Target, a bacterial molybdopterin adenylyltransferase: MKLTAAVLTISDSSFRGSREDLSGPRLQQCLKDAGFEIVLTKTLPDEAQQIAAALRTAAAQARCVVTTGGTGISARDVTPEATRKVCERLLDGVAELMRAEGLKQTPFAALSRGVCGTIGASLVLNLPGNPAGANQSLKAVLPLIPHALDLLAGKTEH

Starting design, a 64-residue minibinder: HIPLYTEEQLDQMDADYEAMVKEEVEELEEAGVDPGNVERVRAQLQRDLADQQAAMVVFRKANQ

Modelled complex:
């Protein structure tokens, strides 16, 4: 099974073009280094319905869908809510691991609301919006992802 | 009153955050990214680090 990935940047300012997306490209490189082919990249505003629609579209094209941004506690941070709406199952342990690893560098990781879930045979993973935090969070859980994708593709495979 | 973290733990967290930022910059440079993009990302990472450090000053006072 081919390891394919999509990177979605959730940012009002990057969507409007007033701020360059600096997290997306770093996440793309991290995924490529782990053996993924990037098949989709997209920038979206912090709008729950648009995020949910984009997650469904991305999961149809890629096995691993990562988002960056919209995981804090401000009023515009709605990525986890949009993600929960479209995921069939949540992997609470993956989200817990990301926070636990982040807590090694900052107590403010406790404020992150990012989730991980499944859509069909694909994974969706919410990452922080800041470049260093996004990359660190992805690296913390990335070793789990190929096996999780194998399980989603078919438990009877040997 | 028992604080959430000792001063030693907070010192280690600050050091680990700074090391994370430094590693990110080094990986960016190793990836062969365009030099102009490297400087923009470095500047953003330095700003994020400064913001984190400022927030930790406030947190340390409340943690005592």
């Amino acid at each position: 099974m081919k390891l394919t990935a999509a990177v979605l940047t959730i940012s009002d300012s990057s969507f409007r073009g007033s701020r360059e997306d600096l997290s997306g490209p770093r996440l793309q490189q991290c995924l490529k280094d782990a053996g993924f082919e990037i098949v989709l990249t997209k920038t979206l505003p912090d709008e729950a319905q648009q995020i949910a629609a984009a997650l469904r579209t991305a999961a149809a094209q890629a096995r691993c869908v990562v988002t960056t941004g919209g995981t804090g506690i401000s009023a515009r941070d709605v990525t986890p809510e949009a993600t929960r709406k479209v995921c069939e199952r949540l992997l609470d342990g993956v989200a817990e691991l990301m926070r636990a690893e982040g807590l090694k560098q900052t107590p403010f990781a406790a404020l992150s609301r990012g989730v991980c879930g499944t859509i069909g045979a694909s994974l969706v993973l919410n990452l922080p919006g800041n470049p260093a935090g996004a990359n660190q969070s992805l690296k913390a859980v990335l070793p789990l992802i190929p096996h999780a994708l194998d399980l989603l593709a078919g438990k009877t495979e040997h | 009153h028992i604080p959430l973290y000792t001063e030693e733990q907070l010192d280690q967290m600050d050091a680990d955050y700074e090391a994370m930022v430094k590693e990110e910059v080094e990986e960016l440079e190793e990836a062969g990214v365009d030099p102009g993009n490297v400087e923009r990302v470095r500047a953003q990472l330095q700003r994020d680090l400064a913001d984190q450090q400022a927030a930790m000053v406030v947190f340390r006072k409340a943690n005592q």

The site on the target was mostly helical. It offered nonpolar surface at L22 and P25, at P107 and F108, and at P131 and A132, alongside the charged E20, R26 and K139 and the polar Q105, T106 and N135. The binder laid two helices across it. All structures here were computed, and every statement about binding rests on a prediction, not a measurement.

Each mutant was compared with the template, meaning the best design up to that point. The first carried E24R. In binder helix 1, E24 had formed a salt bridge with target R26 and a hydrogen bond with target N135. Predicted binding was greatly reduced, and the complex could not be modelled reliably. Reversing the charge probably turned attraction to R26 into repulsion.

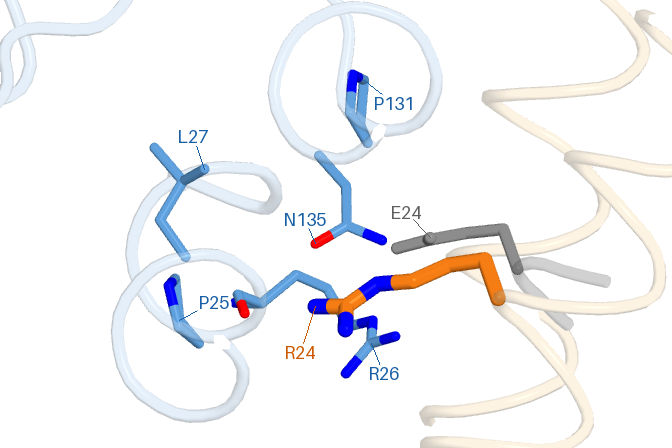
E24R overlaid on the template's pose near target R26 and N135, with the old side chain gray, the new one orange and target residues blue. Dashes in these pictures mark polar contacts in a single prediction; the text follows the consensus of the predictions, so the two can differ.

In Y17L+L28F+M56E, binder Y17 had rested on target Q105 and T106, L28 had grazed target R26, and M56 had covered target P107 and F108. This mutant was predicted to bind far worse and had no dependable placement. A carboxylate against nonpolar rings was a plausible cause, although the three effects could not be separated.

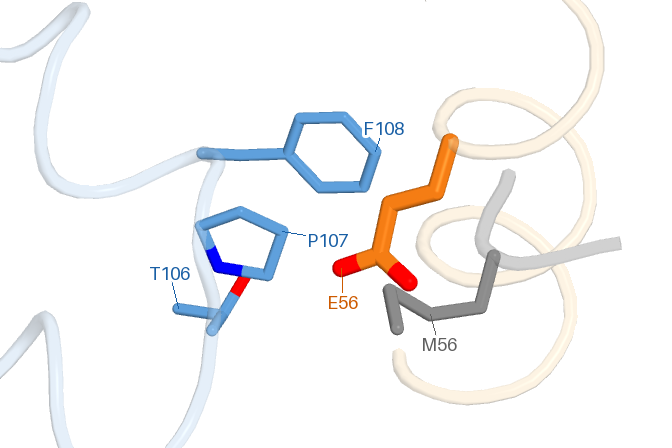
M56E overlaid on the template's pose, with target T106, P107 and F108.

A55L enlarged a helix 2 alanine that lay against target F108. It was computed to be strongly unfavorable. No trustworthy pose emerged, but the space beside the ring may have been too tight for leucine.

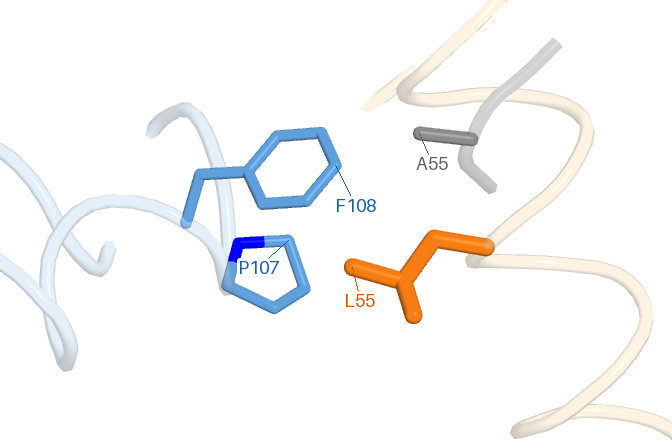
A55L beside target P107 and F108.

V41T exchanged a methyl for a hydroxyl on a helix 2 residue touching target L22. Predicted binding was greatly improved, and the mutant became the template. T41 now met target R26 and binder Q44 reached target P131, while a few packing contacts elsewhere disappeared. These small rearrangements did not readily explain so large a gain.

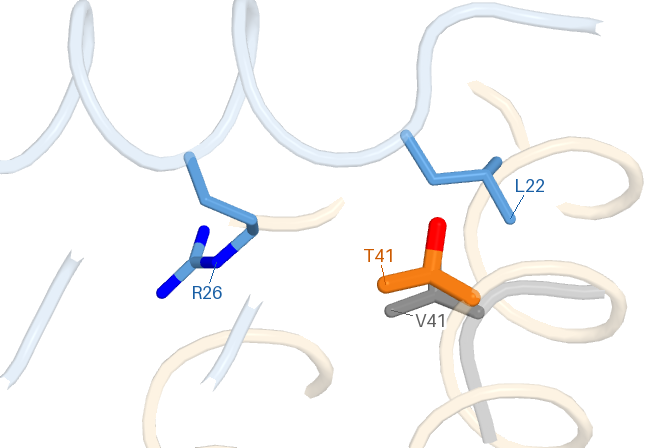
V41T with target L22 and R26.

Q52I replaced a helix 2 glutamine that was hydrogen-bonded to target T106. The result was a much poorer predicted binder whose position on the target was uncertain. An isoleucine side chain cannot form that bond, which likely contributed.

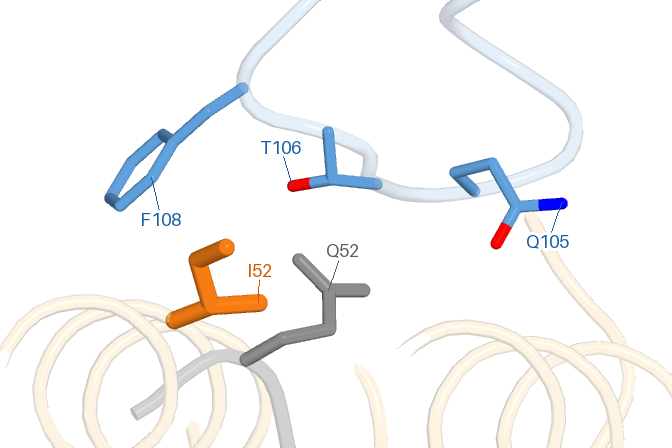
Q52I near target Q105, T106 and F108.

M56L altered the methionine lying over target P107 and F108. Predicted binding fell sharply, leaving no reliable model of the contacts. Hydrophobicity alone seemed insufficient here: flexible, unbranched methionine may have fitted the rings in a way that leucine could not.

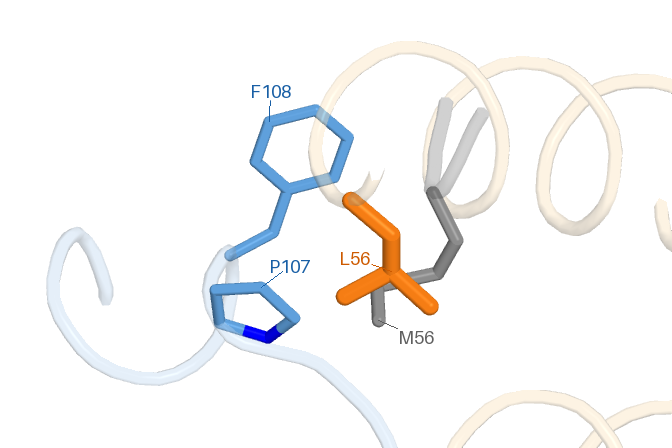
M56L against target P107 and F108.

E24N put a shorter, neutral amide in place of the glutamate that engaged target R26 and N135. The mutant was predicted to bind far worse and could not be placed with confidence. Asparagine can form hydrogen bonds but no salt bridge, so the missing charge was the likely problem.

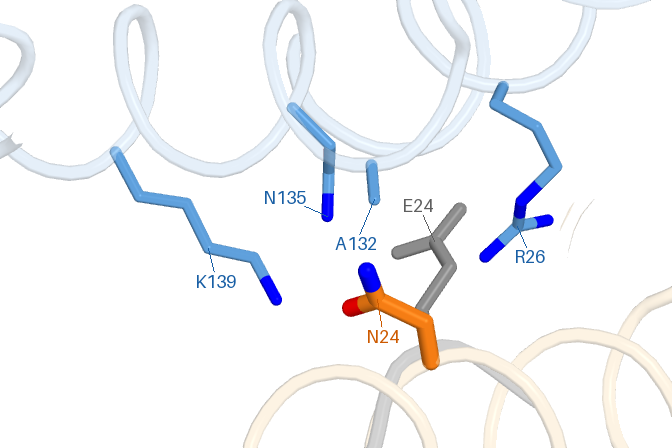
E24N overlaid on the template's pose, with target R26, A132, N135 and K139.

N37F changed an asparagine early in helix 2 that had a hydrogen bond to target E20. The substitution was computed to be favorable and joined T41 in the template. The new ring settled on target L22 and P25, and covering this nonpolar patch apparently outweighed the lost bond.

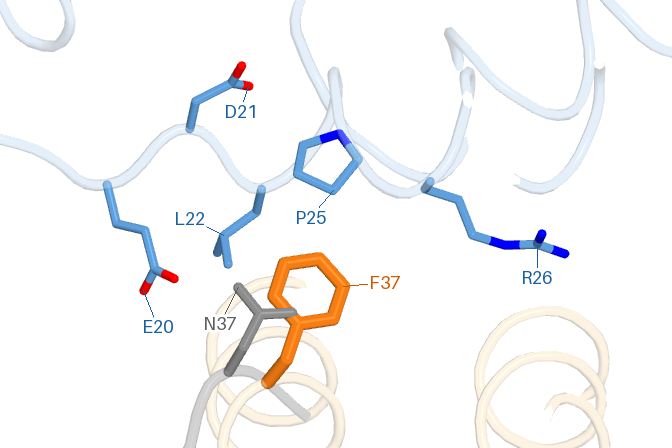
N37F with target E20, L22, P25 and R26.

D48F introduced a ring farther along helix 2, where aspartate had only skimmed target N130 and P131. Predicted binding was reduced. F48 did press against both residues, and packing increased elsewhere, so the contacts did not account for the decline.

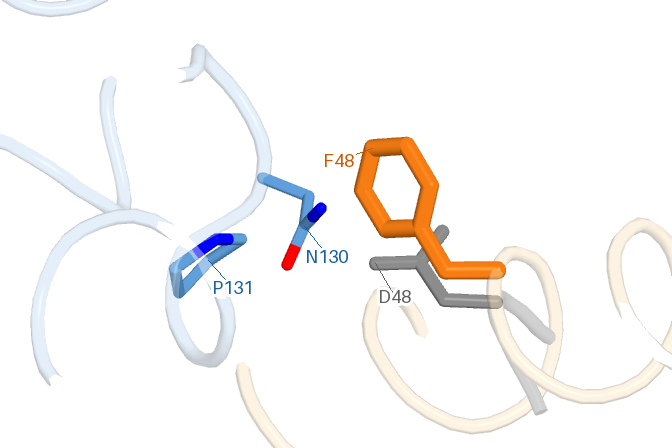
D48F beside target N130 and P131.

E24R was then made in the template carrying F37 and T41, where E24 still bonded to target R26 and N135. It was again computed to be highly unfavorable. R24 found no lasting partner, the binder shifted, and its residues 16, 17 and 20 came away from target Q105. Charge repulsion probably displaced helix 1.

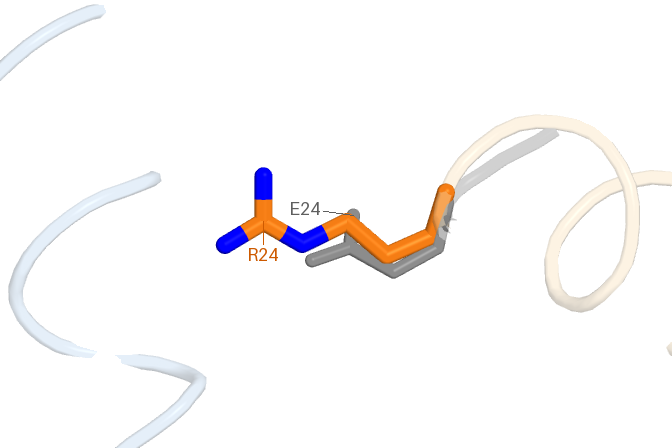
E24R, with the old binder overlaid on the new pose and no target residue near enough to draw.

Y5I+E24T+F37I altered a loop tyrosine on target P107, the glutamate at target R26 and N135, and the ring on target L22 and P25. This was a far poorer predicted binder, without a credible pose. Losing the acid could have sufficed, so little could be concluded about either isoleucine.

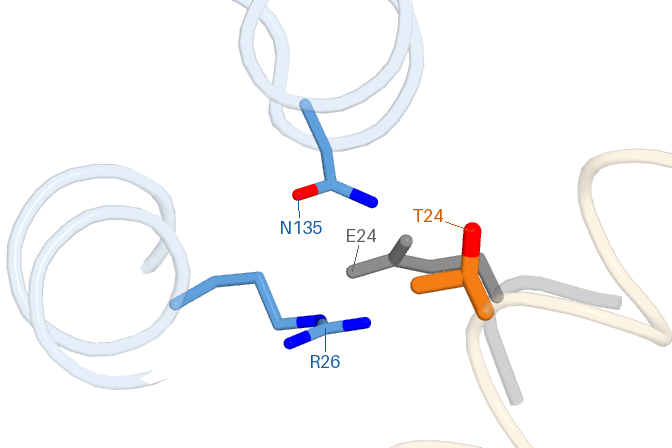
E24T overlaid on the template's pose near target R26 and N135.

In D16I+E24Q+F37N, binder D16 had touched target Q105, E24 had paired with target R26 and N135, and F37 had covered target L22 and P25. Predicted binding dropped steeply. I16 still met Q105, but N37 made only glancing contact. Q24 formed hydrogen bonds with target R26, A132 and N135, yet had no salt bridge. Neutral bonds seemingly could not make up for the combined loss of charge and ring.

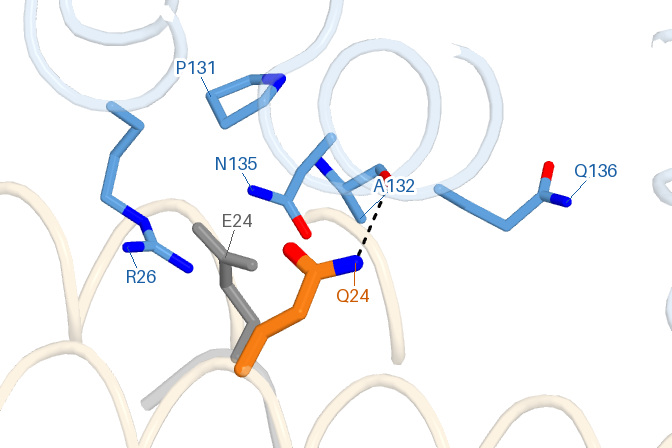
E24Q with target R26, A132 and N135.

D16N+E24D+L45N changed the aspartate on target Q105, shortened the acid at target R26 and N135, and replaced a helix 2 leucine on target A132. The mutant was predicted to bind better, and all three substitutions entered the template. N16 gained a hydrogen bond to the backbone of target K104. D24 kept the salt bridge and hydrogen bond while also touching A132, which N45 scarcely reached. Binder E27 now bonded to target N135, and binder L28 and A31 met target Q29. The shorter acid may have drawn helix 1 closer, but no single substitution could be credited.

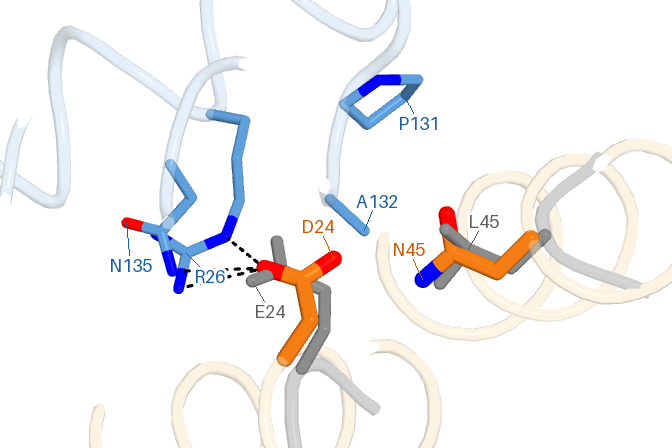
E24D and L45N with target R26, P131, A132 and N135.

D24Q+A55F+F59P replaced the aspartate at target R26, A132 and N135, the alanine on target F108, and the phenylalanine on target P107 and F108. The combination was computed to be very unfavorable. Q24 bonded to the A132 backbone but lost R26, F55 stayed on F108, and P59 made no persistent contact. The missing salt bridge, the lost ring at 59 and proline's tendency to break helices could each have contributed.

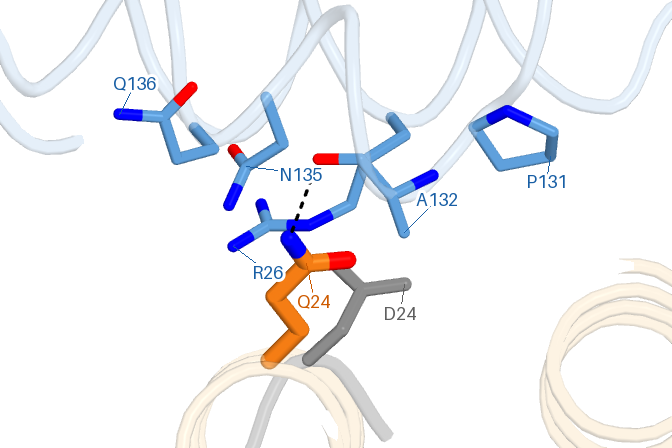
D24Q near target R26, A132 and N135.

In D24E+F37R+D48N, binder D24 had formed the salt bridge to target R26, F37 had lain across target L22, P25 and R26, and D48 had brushed target N130 and P131. The mutant was predicted to bind worse. E24 preserved the bridge, but R37 and N48 hardly engaged the target. Helix 1 also lost its contacts with target Q29 and the bond from E27 to target N135. Removing the ring and lengthening the acid were both plausible causes.

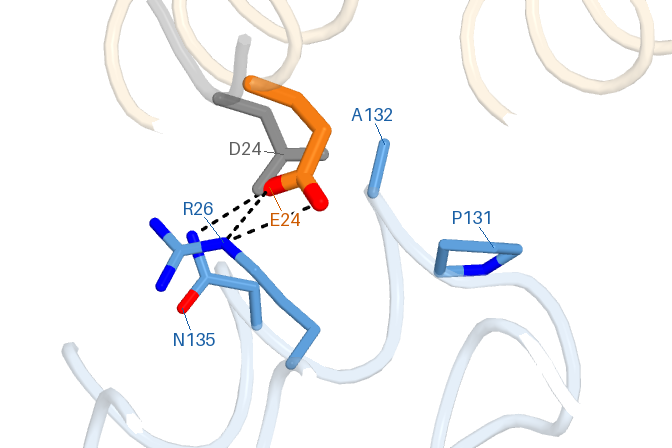
D24E with target R26, P131, A132 and N135.

E7Q+T41V+V57A changed two binder residues without stable target contacts, E7 and V57, and the threonine that by now only grazed target L22 and P131. Predicted binding was essentially unchanged, and the template was kept. Q7 and A57 stayed clear of the target, and V41 touched it as lightly as T41 had. Threonine's earlier advantage may have depended on its surroundings, unless the other substitutions masked a loss.

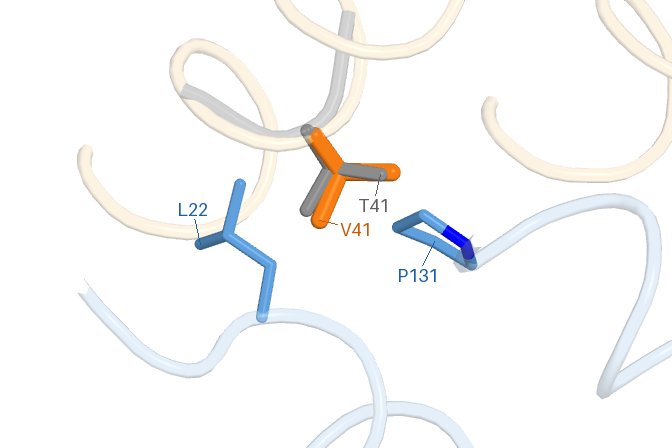
T41V beside target L22 and P131.

The best design overall, predicted to bind far better than the start and modelled with a confident interface, carried D16N+E24D+N37F+V41T+L45N: HIPLYTEEQLDQMDANYEAMVKEDVEELEEAGVDPGFVERTRAQNQRDLADQQAAMVVFRKANQ

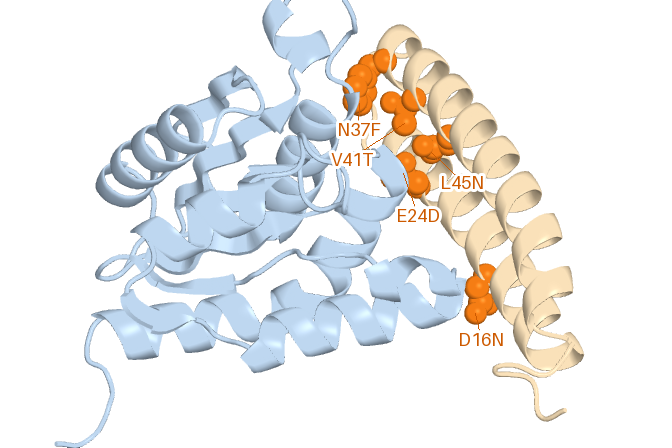
The final complex, with the target pale blue, the binder pale orange and side chains that differ from the start as orange spheres.

The predictions most consistently favored an acid at binder position 24, facing target R26 and N135. Aspartate served in the best design, supported by binder E27 between target R26 and K139. They also favored phenylalanine at 37 over target L22 and P25, and a hydrogen-bonding glutamine at 52 for target T106. Around target P107 and F108, a small A55 and a flexible M56 were preferred, with binder Y5 and F59 adding aromatic packing, though neither was tested alone. Threonine at 41 helped in one setting, while asparagines at 16 and 45 were favored only as part of a group. The changes to avoid, by these predictions, were a neutral or positive residue at 24, leucine at 55 or 56, isoleucine at 52, phenylalanine at 48 and, less certainly, proline at 59 or loss of the ring at 37.